Sigma-70 family RNA polymerase sigma factors direct bacterial RNA polymerase to promoters, and the one considered here comes from Oscillatoriales. Its chosen site posed a mixed chemical problem. Greasy target residues such as I74, L136, I140, I200 and W178 called for burial, yet they lay among acidic ones (D63, E66, E67, E78, E109) and basic ones (K177, R179, K208). A binder therefore had to cover the hydrophobic surface while meeting charges of both signs nearby. The structures were generated by a model and the binding effects predicted by scoring the resulting interfaces; nothing was measured.

Target sequence: MPFDPERNRLQDEELMMLAIEAQRHPPKSRERRMVLTKLVEKILKSGRLCRPRSGEFPEIYEDIYEEAIQKLMIYICEKIDQYKPEKSPVMRWVNFYMEKRFFNDAIREIIGPSTVKVESIPDENNLEQPEKIPLLSELILDYIENDPEQLCQNLRHKMYPHLNFQSLAIRILAREKWREISADLGIPISTLSSFYQRSIRELSPHIKLYLNR

The first working design was a 73-residue minibinder with three helices. Helices 1 and 2 lay along the target's acidic stretch, while helix 3 and the loop leading into helix 1 lay near W178, I200 and K208.

Starting binder sequence: FNFNLDDYSYRELRKEYNKIFFLFLLNMDEEYYKQLYKQKKKARKISDPDEAKDALKGILQKAILIYDIFKID

The first candidate carried D6L and I66S. It was predicted to bind far more weakly, so the working design stayed as it was. Binder D6, in the loop before helix 1, had formed a salt bridge with target R179 and hydrogen bonds to the backbone of W178 and R179. I66, on helix 3, had packed against S137 and L141. Leucine cannot replace an acid's charge or hydrogen bonds, which probably contributed, but the new pose was too uncertain to show what either residue did.

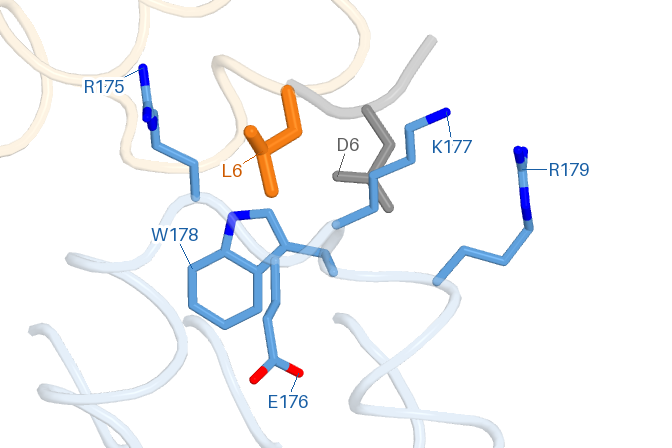
D6L in close-up beside target residues R175, E176, K177, W178 and R179, with the old side chain in gray, the new one in orange and the target in blue. These views use one predicted model apiece and draw its polar contacts as dashes; the discussion ignores those that don't recur across predictions.

F21M, K62S and F70R made up the next candidate. By the model it was much less likely to bind, and none of the three was kept. F21 on helix 1 had packed on Q70 and I74; K62 and F70, both on helix 3, had covered L141 and L173, and L136, respectively. All three replacements made only slight contact, and the pose shifted. One plausible factor was R70, which put a positive charge near target K208 where an aromatic ring had been.

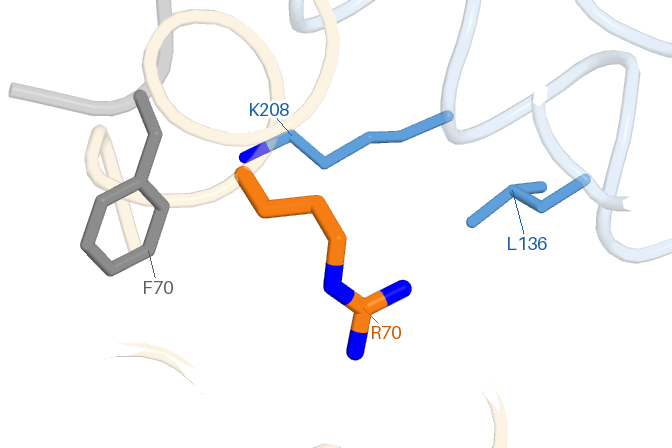
F70R in close-up, with target residues L136 and K208.

Y33V and R44D, both on helix 2, were tried together. The predicted effect was close to nil, and the working design was unchanged. V33 kept only a faint contact with I74, where the tyrosine had packed. R44 had bridged target E67 and E109, whereas D44 brought a like charge close to E67. That loss might have been expected to hurt; a new salt bridge from binder R14 to E67 may have offset it.

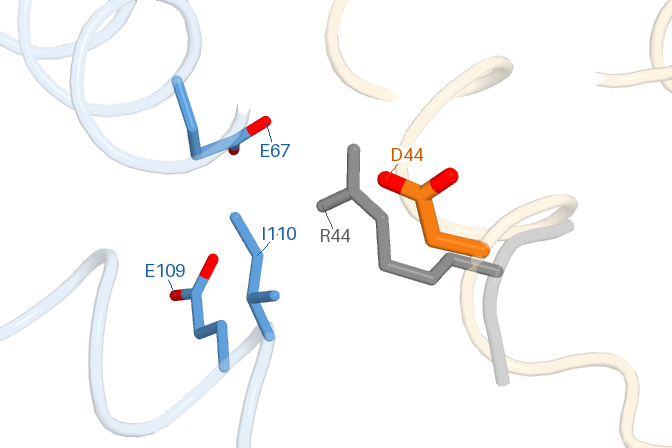
R44D in close-up, with target residues E67, E109 and I110.

Another candidate combined D6Y, M28K and E30M. It was expected to be a far weaker binder and was set aside. D6 again lost its acid, this time to a bulky aromatic that could not form the salt bridge with R179. E30, at the start of helix 2, had hydrogen-bonded to S137 and to the backbone of L136 and S137, while M28 had made little contact. No reliable pose emerged, so the blame cannot be divided among the three.

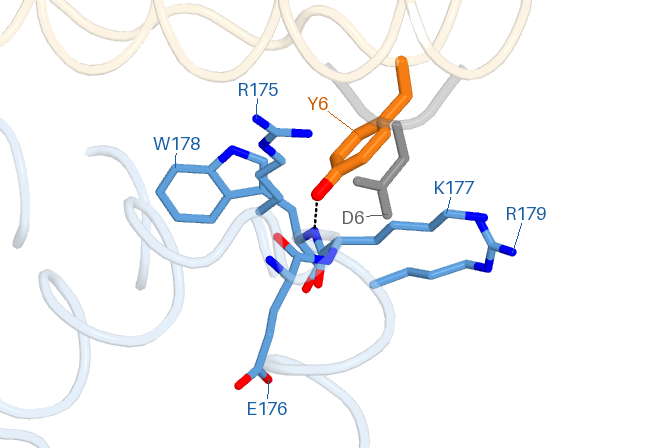
D6Y in close-up, with target residues R175, E176, K177, W178 and R179.

L26K, E30P and K57R came next, one mutation on each helix. Together they were predicted to strengthen binding, and all three were carried forward. L26 had packed on E41 and L44; K26 packed on T37 instead. P30 gave up the hydrogen bonds of E30 and lay only near E78. On helix 3, K57 had no lasting contact, but R57 packed on K177 and hydrogen-bonded to the backbone of R175. That gain may have helped, though the whole pose shifted and the contributions were not separated.

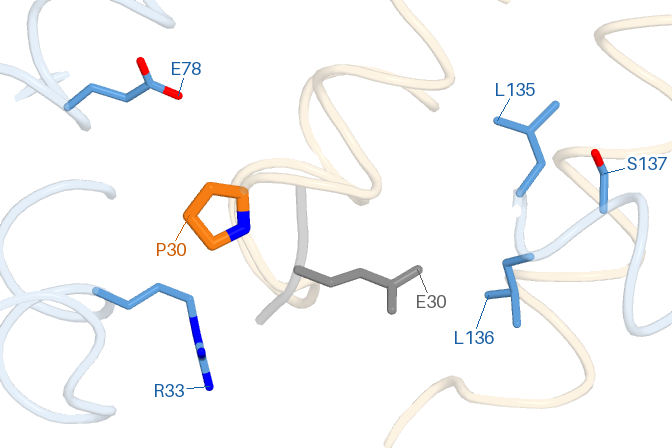
E30P in close-up, with target residues R33, E78, L135, L136 and S137.

The pair F3W and E31D left predicted binding about level, and neither was adopted. F3, in the loop before helix 1, had packed on W178, Y196, Q197 and I200. W3 kept the backbone hydrogen bond to W178 and its packing on Y196 and I200. D31, one carbon shorter than glutamate, still packed on I133. Both changes preserved the character of the side chain, which fits the small effect.

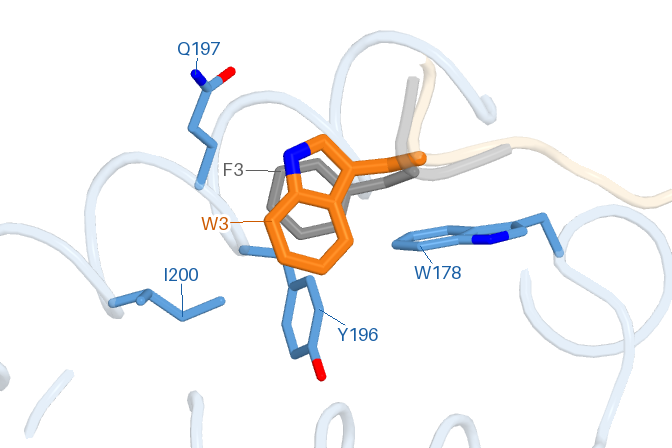
F3W in close-up, with target residues W178, Y196, Q197 and I200.

A55L and I69P both fell on helix 3. This candidate was much less likely to bind, by the model, and was not kept. A55 had only grazed R175. I69 had been buried against I140, S204 and I207, with a backbone hydrogen bond to S204. Proline is poorly suited to the middle of a helix and has no backbone N–H to offer, so I69P was the likelier culprit, but the new pose was too uncertain to confirm it.

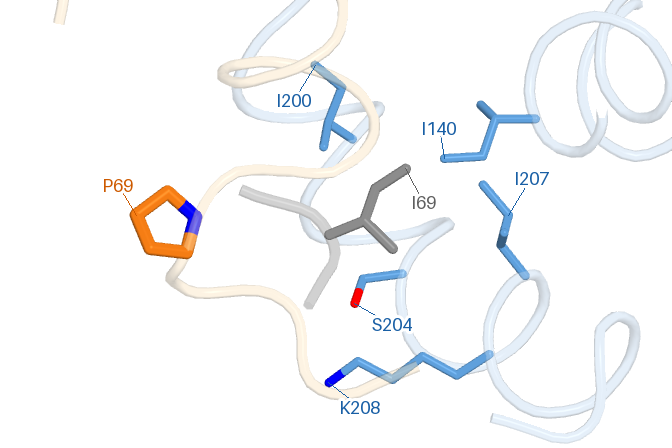
I69P laid onto the earlier design's pose, with target residues I140, I200, S204, I207 and K208.

N4Q was paired with K26L, which restored the original leucine on helix 1. The candidate was expected to bind about as well as the working design, which stood. Q4 packed on W178 and I189 just as N4 had. L26 reached V40 and E41 as well as T37, but F21 and F22 nearby lost contacts with M73 and E41. The local gains and losses may simply have balanced.

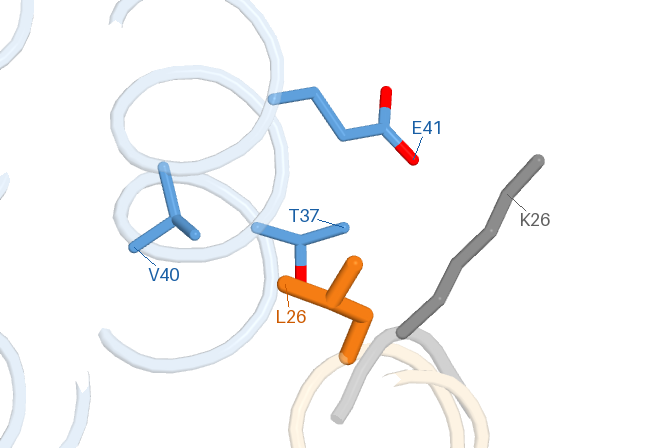
K26L in close-up, with target residues T37, V40 and E41.

With F22W and D54T, the model foresaw no real change, and the working design was retained. F22, on helix 1, had packed on E41 and M73. The larger W22 spread over L44, I69, Q70 and M73 and hydrogen-bonded to E66. T54 touched R175 as lightly as D54 had. Elsewhere L25 lost its packing on C77 and K41 its salt bridge with E109, which may explain why the broader ring brought no net gain.

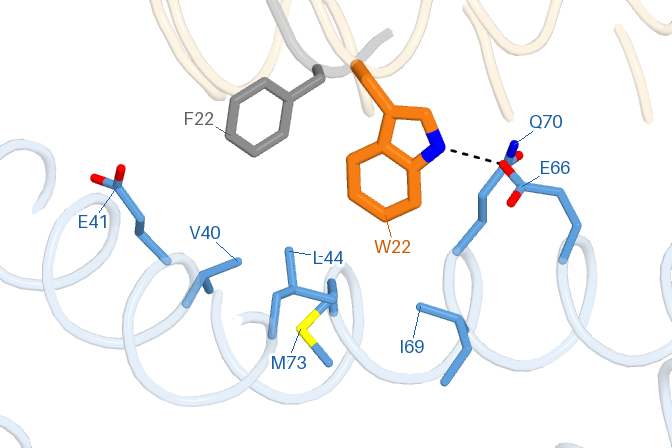
F22W in close-up, with target residues V40, E41, L44, E66, I69, Q70 and M73.

Y37Q, R44N and I69L were tested as a set. Predicted binding barely moved, and the set was not carried forward. On helix 2, Q37 kept its packing on I74 but lost the tyrosine's contacts with E67, Q70 and K71, and N44 no longer packed on I110. On helix 3, L69 still filled the space beside I140, S204 and I207 and added I200. One greasy side chain had replaced another of the same size, a likely reason that position tolerated the change.

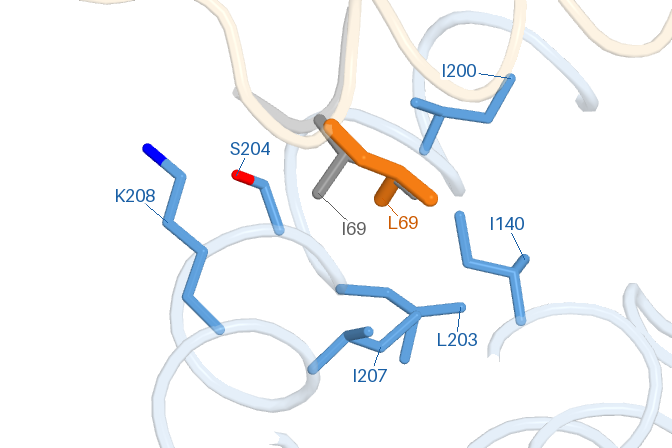
I69L in close-up, with target residues I140, I200, L203, S204, I207 and K208.

R14K, N18Q and P30R gave another candidate, predicted to be roughly the equal of the working design, which remained in place. K14, on helix 1, kept the salt bridge with D63 but not the one with E66. Q18 held its hydrogen bond to Q70 while losing that to E66, and R30 packed on I133. The first two swaps conserved charge or polarity, which probably limited the damage.

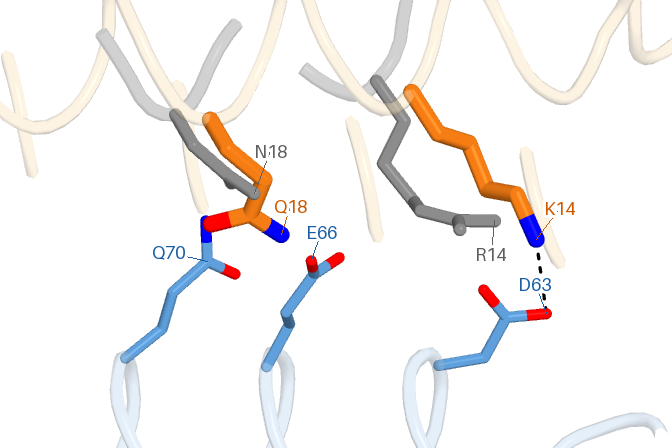
R14K and N18Q in close-up, with target residues D63, E66 and Q70.

K40H and D68E produced no appreciable predicted effect, and the design was left alone. K40, on helix 2, had formed a salt bridge with E67 and a hydrogen bond to Q70; H40 only skimmed Q70. E68, on helix 3, remained a marginal contact near I200. Binder Y17 gained a hydrogen bond to Q70, perhaps making up some of the loss.

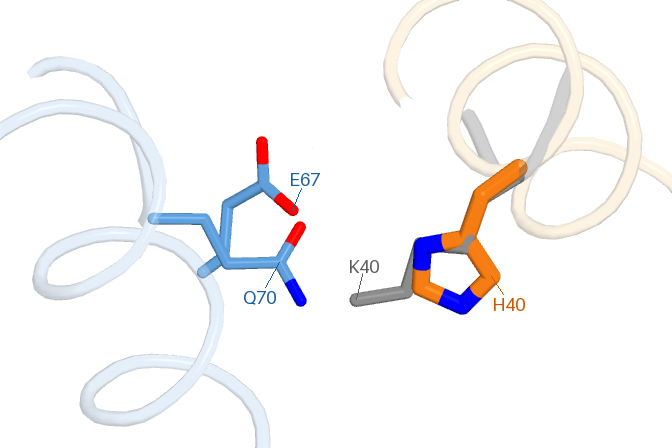
K40H in close-up, with target residues E67 and Q70.

In the candidate with K34E and Q61F, the predicted effect was strongly negative, and neither mutation was kept. K34, on helix 2, had formed a salt bridge with E78; E34 put an acid near that acid. F61, on helix 3, kept the contact with I172 and added W178. Since Q61F gained packing, the charge reversal at position 34 is the more likely cause, though the two were not tested apart.

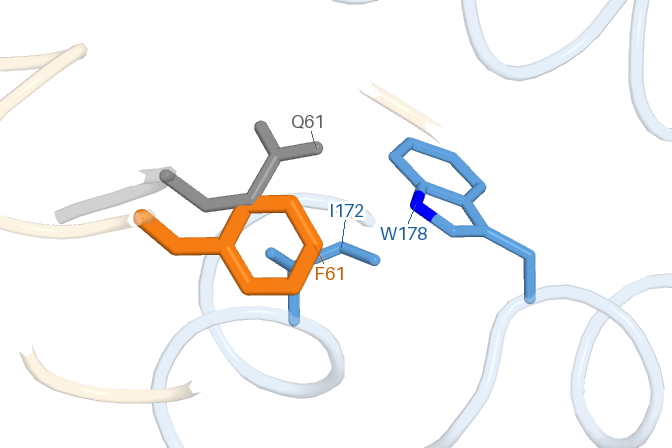
Q61F in close-up, with target residues I172 and W178.

F3M and Y37H followed. The candidate was expected to be a stronger binder, and both mutations entered the working design. M3 kept the backbone hydrogen bond to W178 and the packing on W178, Y196 and Q197, giving up only I200. H37 still met E67, Q70 and I74 but lost the hydrogen bond to K71. These contacts show what was preserved rather than why the prediction improved.

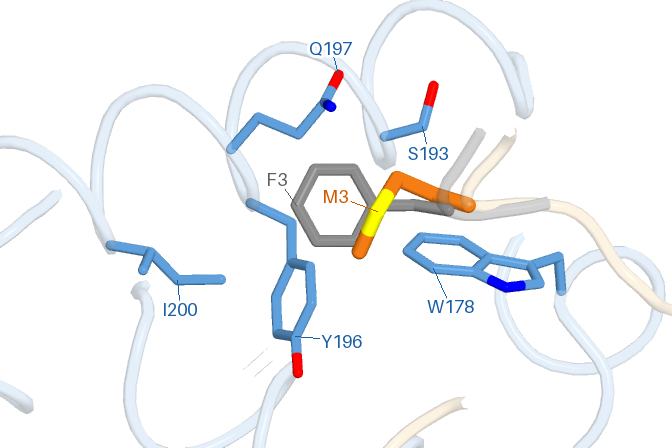
F3M in close-up, with target residues W178, S193, Y196, Q197 and I200.

K38E, R57K and F70L were combined next. Binding was predicted to weaken, and the working design stood. E38 lost the salt bridge that K38, on helix 2, had made with E131, and K57 lost the hydrogen bond to the backbone of R175. L70 packed on L136 and I140 but no longer on K208 or R213. Placing an acid near E131 was probably unfavorable, but the other two losses may have mattered as well.

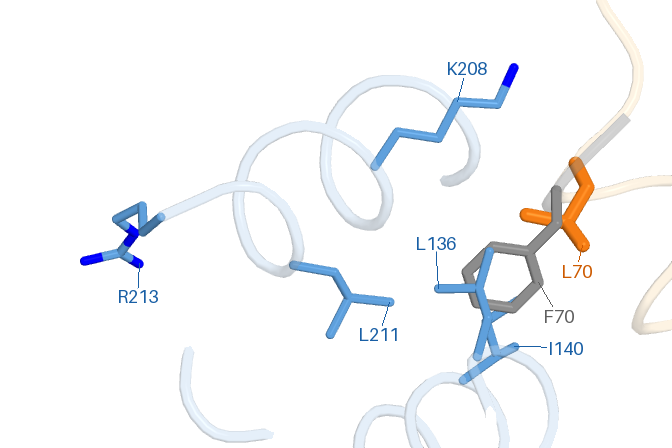
F70L in close-up, with target residues L136, I140, K208, L211 and R213.

The last candidate joined K26Q and Q39L to a second test of F70L. It too was judged less likely to bind and was dropped. Q26 packed on T37 as K26 had, and position 39 had offered little contact to begin with. L70 again lost its packing on K208 and R213. The smaller, non-aromatic side chain may have been the weak point, although F70L was never tried alone.

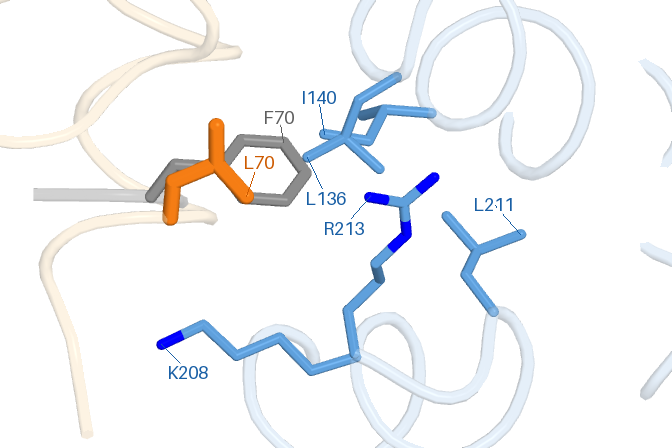
F70L in close-up, with target residues L136, I140, K208, L211 and R213.

The best design overall was therefore the one carrying L26K, E30P, K57R, F3M and Y37H, predicted to bind better than the starting binder.

Final binder sequence: FNMNLDDYSYRELRKEYNKIFFLFLKNMDPEYYKQLHKQKKKARKISDPDEAKDALRGILQKAILIYDIFKID

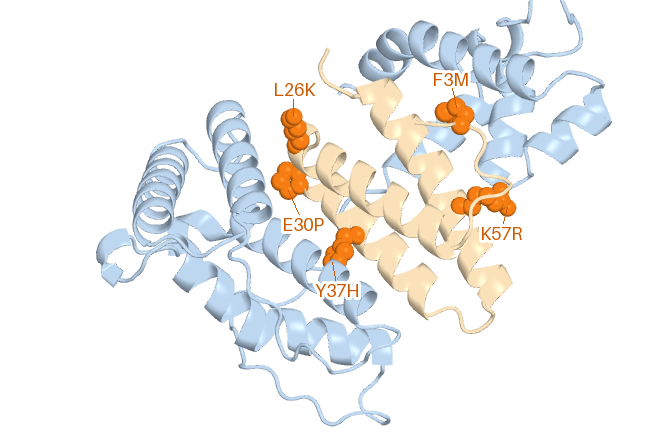
The whole final complex, with the target in pale blue, the binder in pale orange and the side chains that differ from the start as orange spheres.

What the predictions favored in a binder for this target was greasy cover framed by matched charge. On helix 3, position 69 needed an aliphatic side chain against I140, S204 and I207: leucine served about as well as isoleucine, while proline appeared in a much weaker candidate. Position 70 seemed to want phenylalanine beside L136, K208 and R213, since arginine and leucine appeared only in weaker candidates, always with other mutations. Position 3 accepted phenylalanine, tryptophan or methionine near W178 and Y196.

Among the charges, an acid at position 6 looked worth keeping near W178 and R179, as both replacements came in much weaker candidates, though each had partners. Bases at 34 and 38 suited E78 and E131, and acids there were best avoided, with the same caution. Positions 14, 18, 37, 40 and 44 were more forgiving, tolerating several polar or charged side chains. The benefits of K26, P30 and R57, and of M3 and H37, belong to their groups, not to any one residue.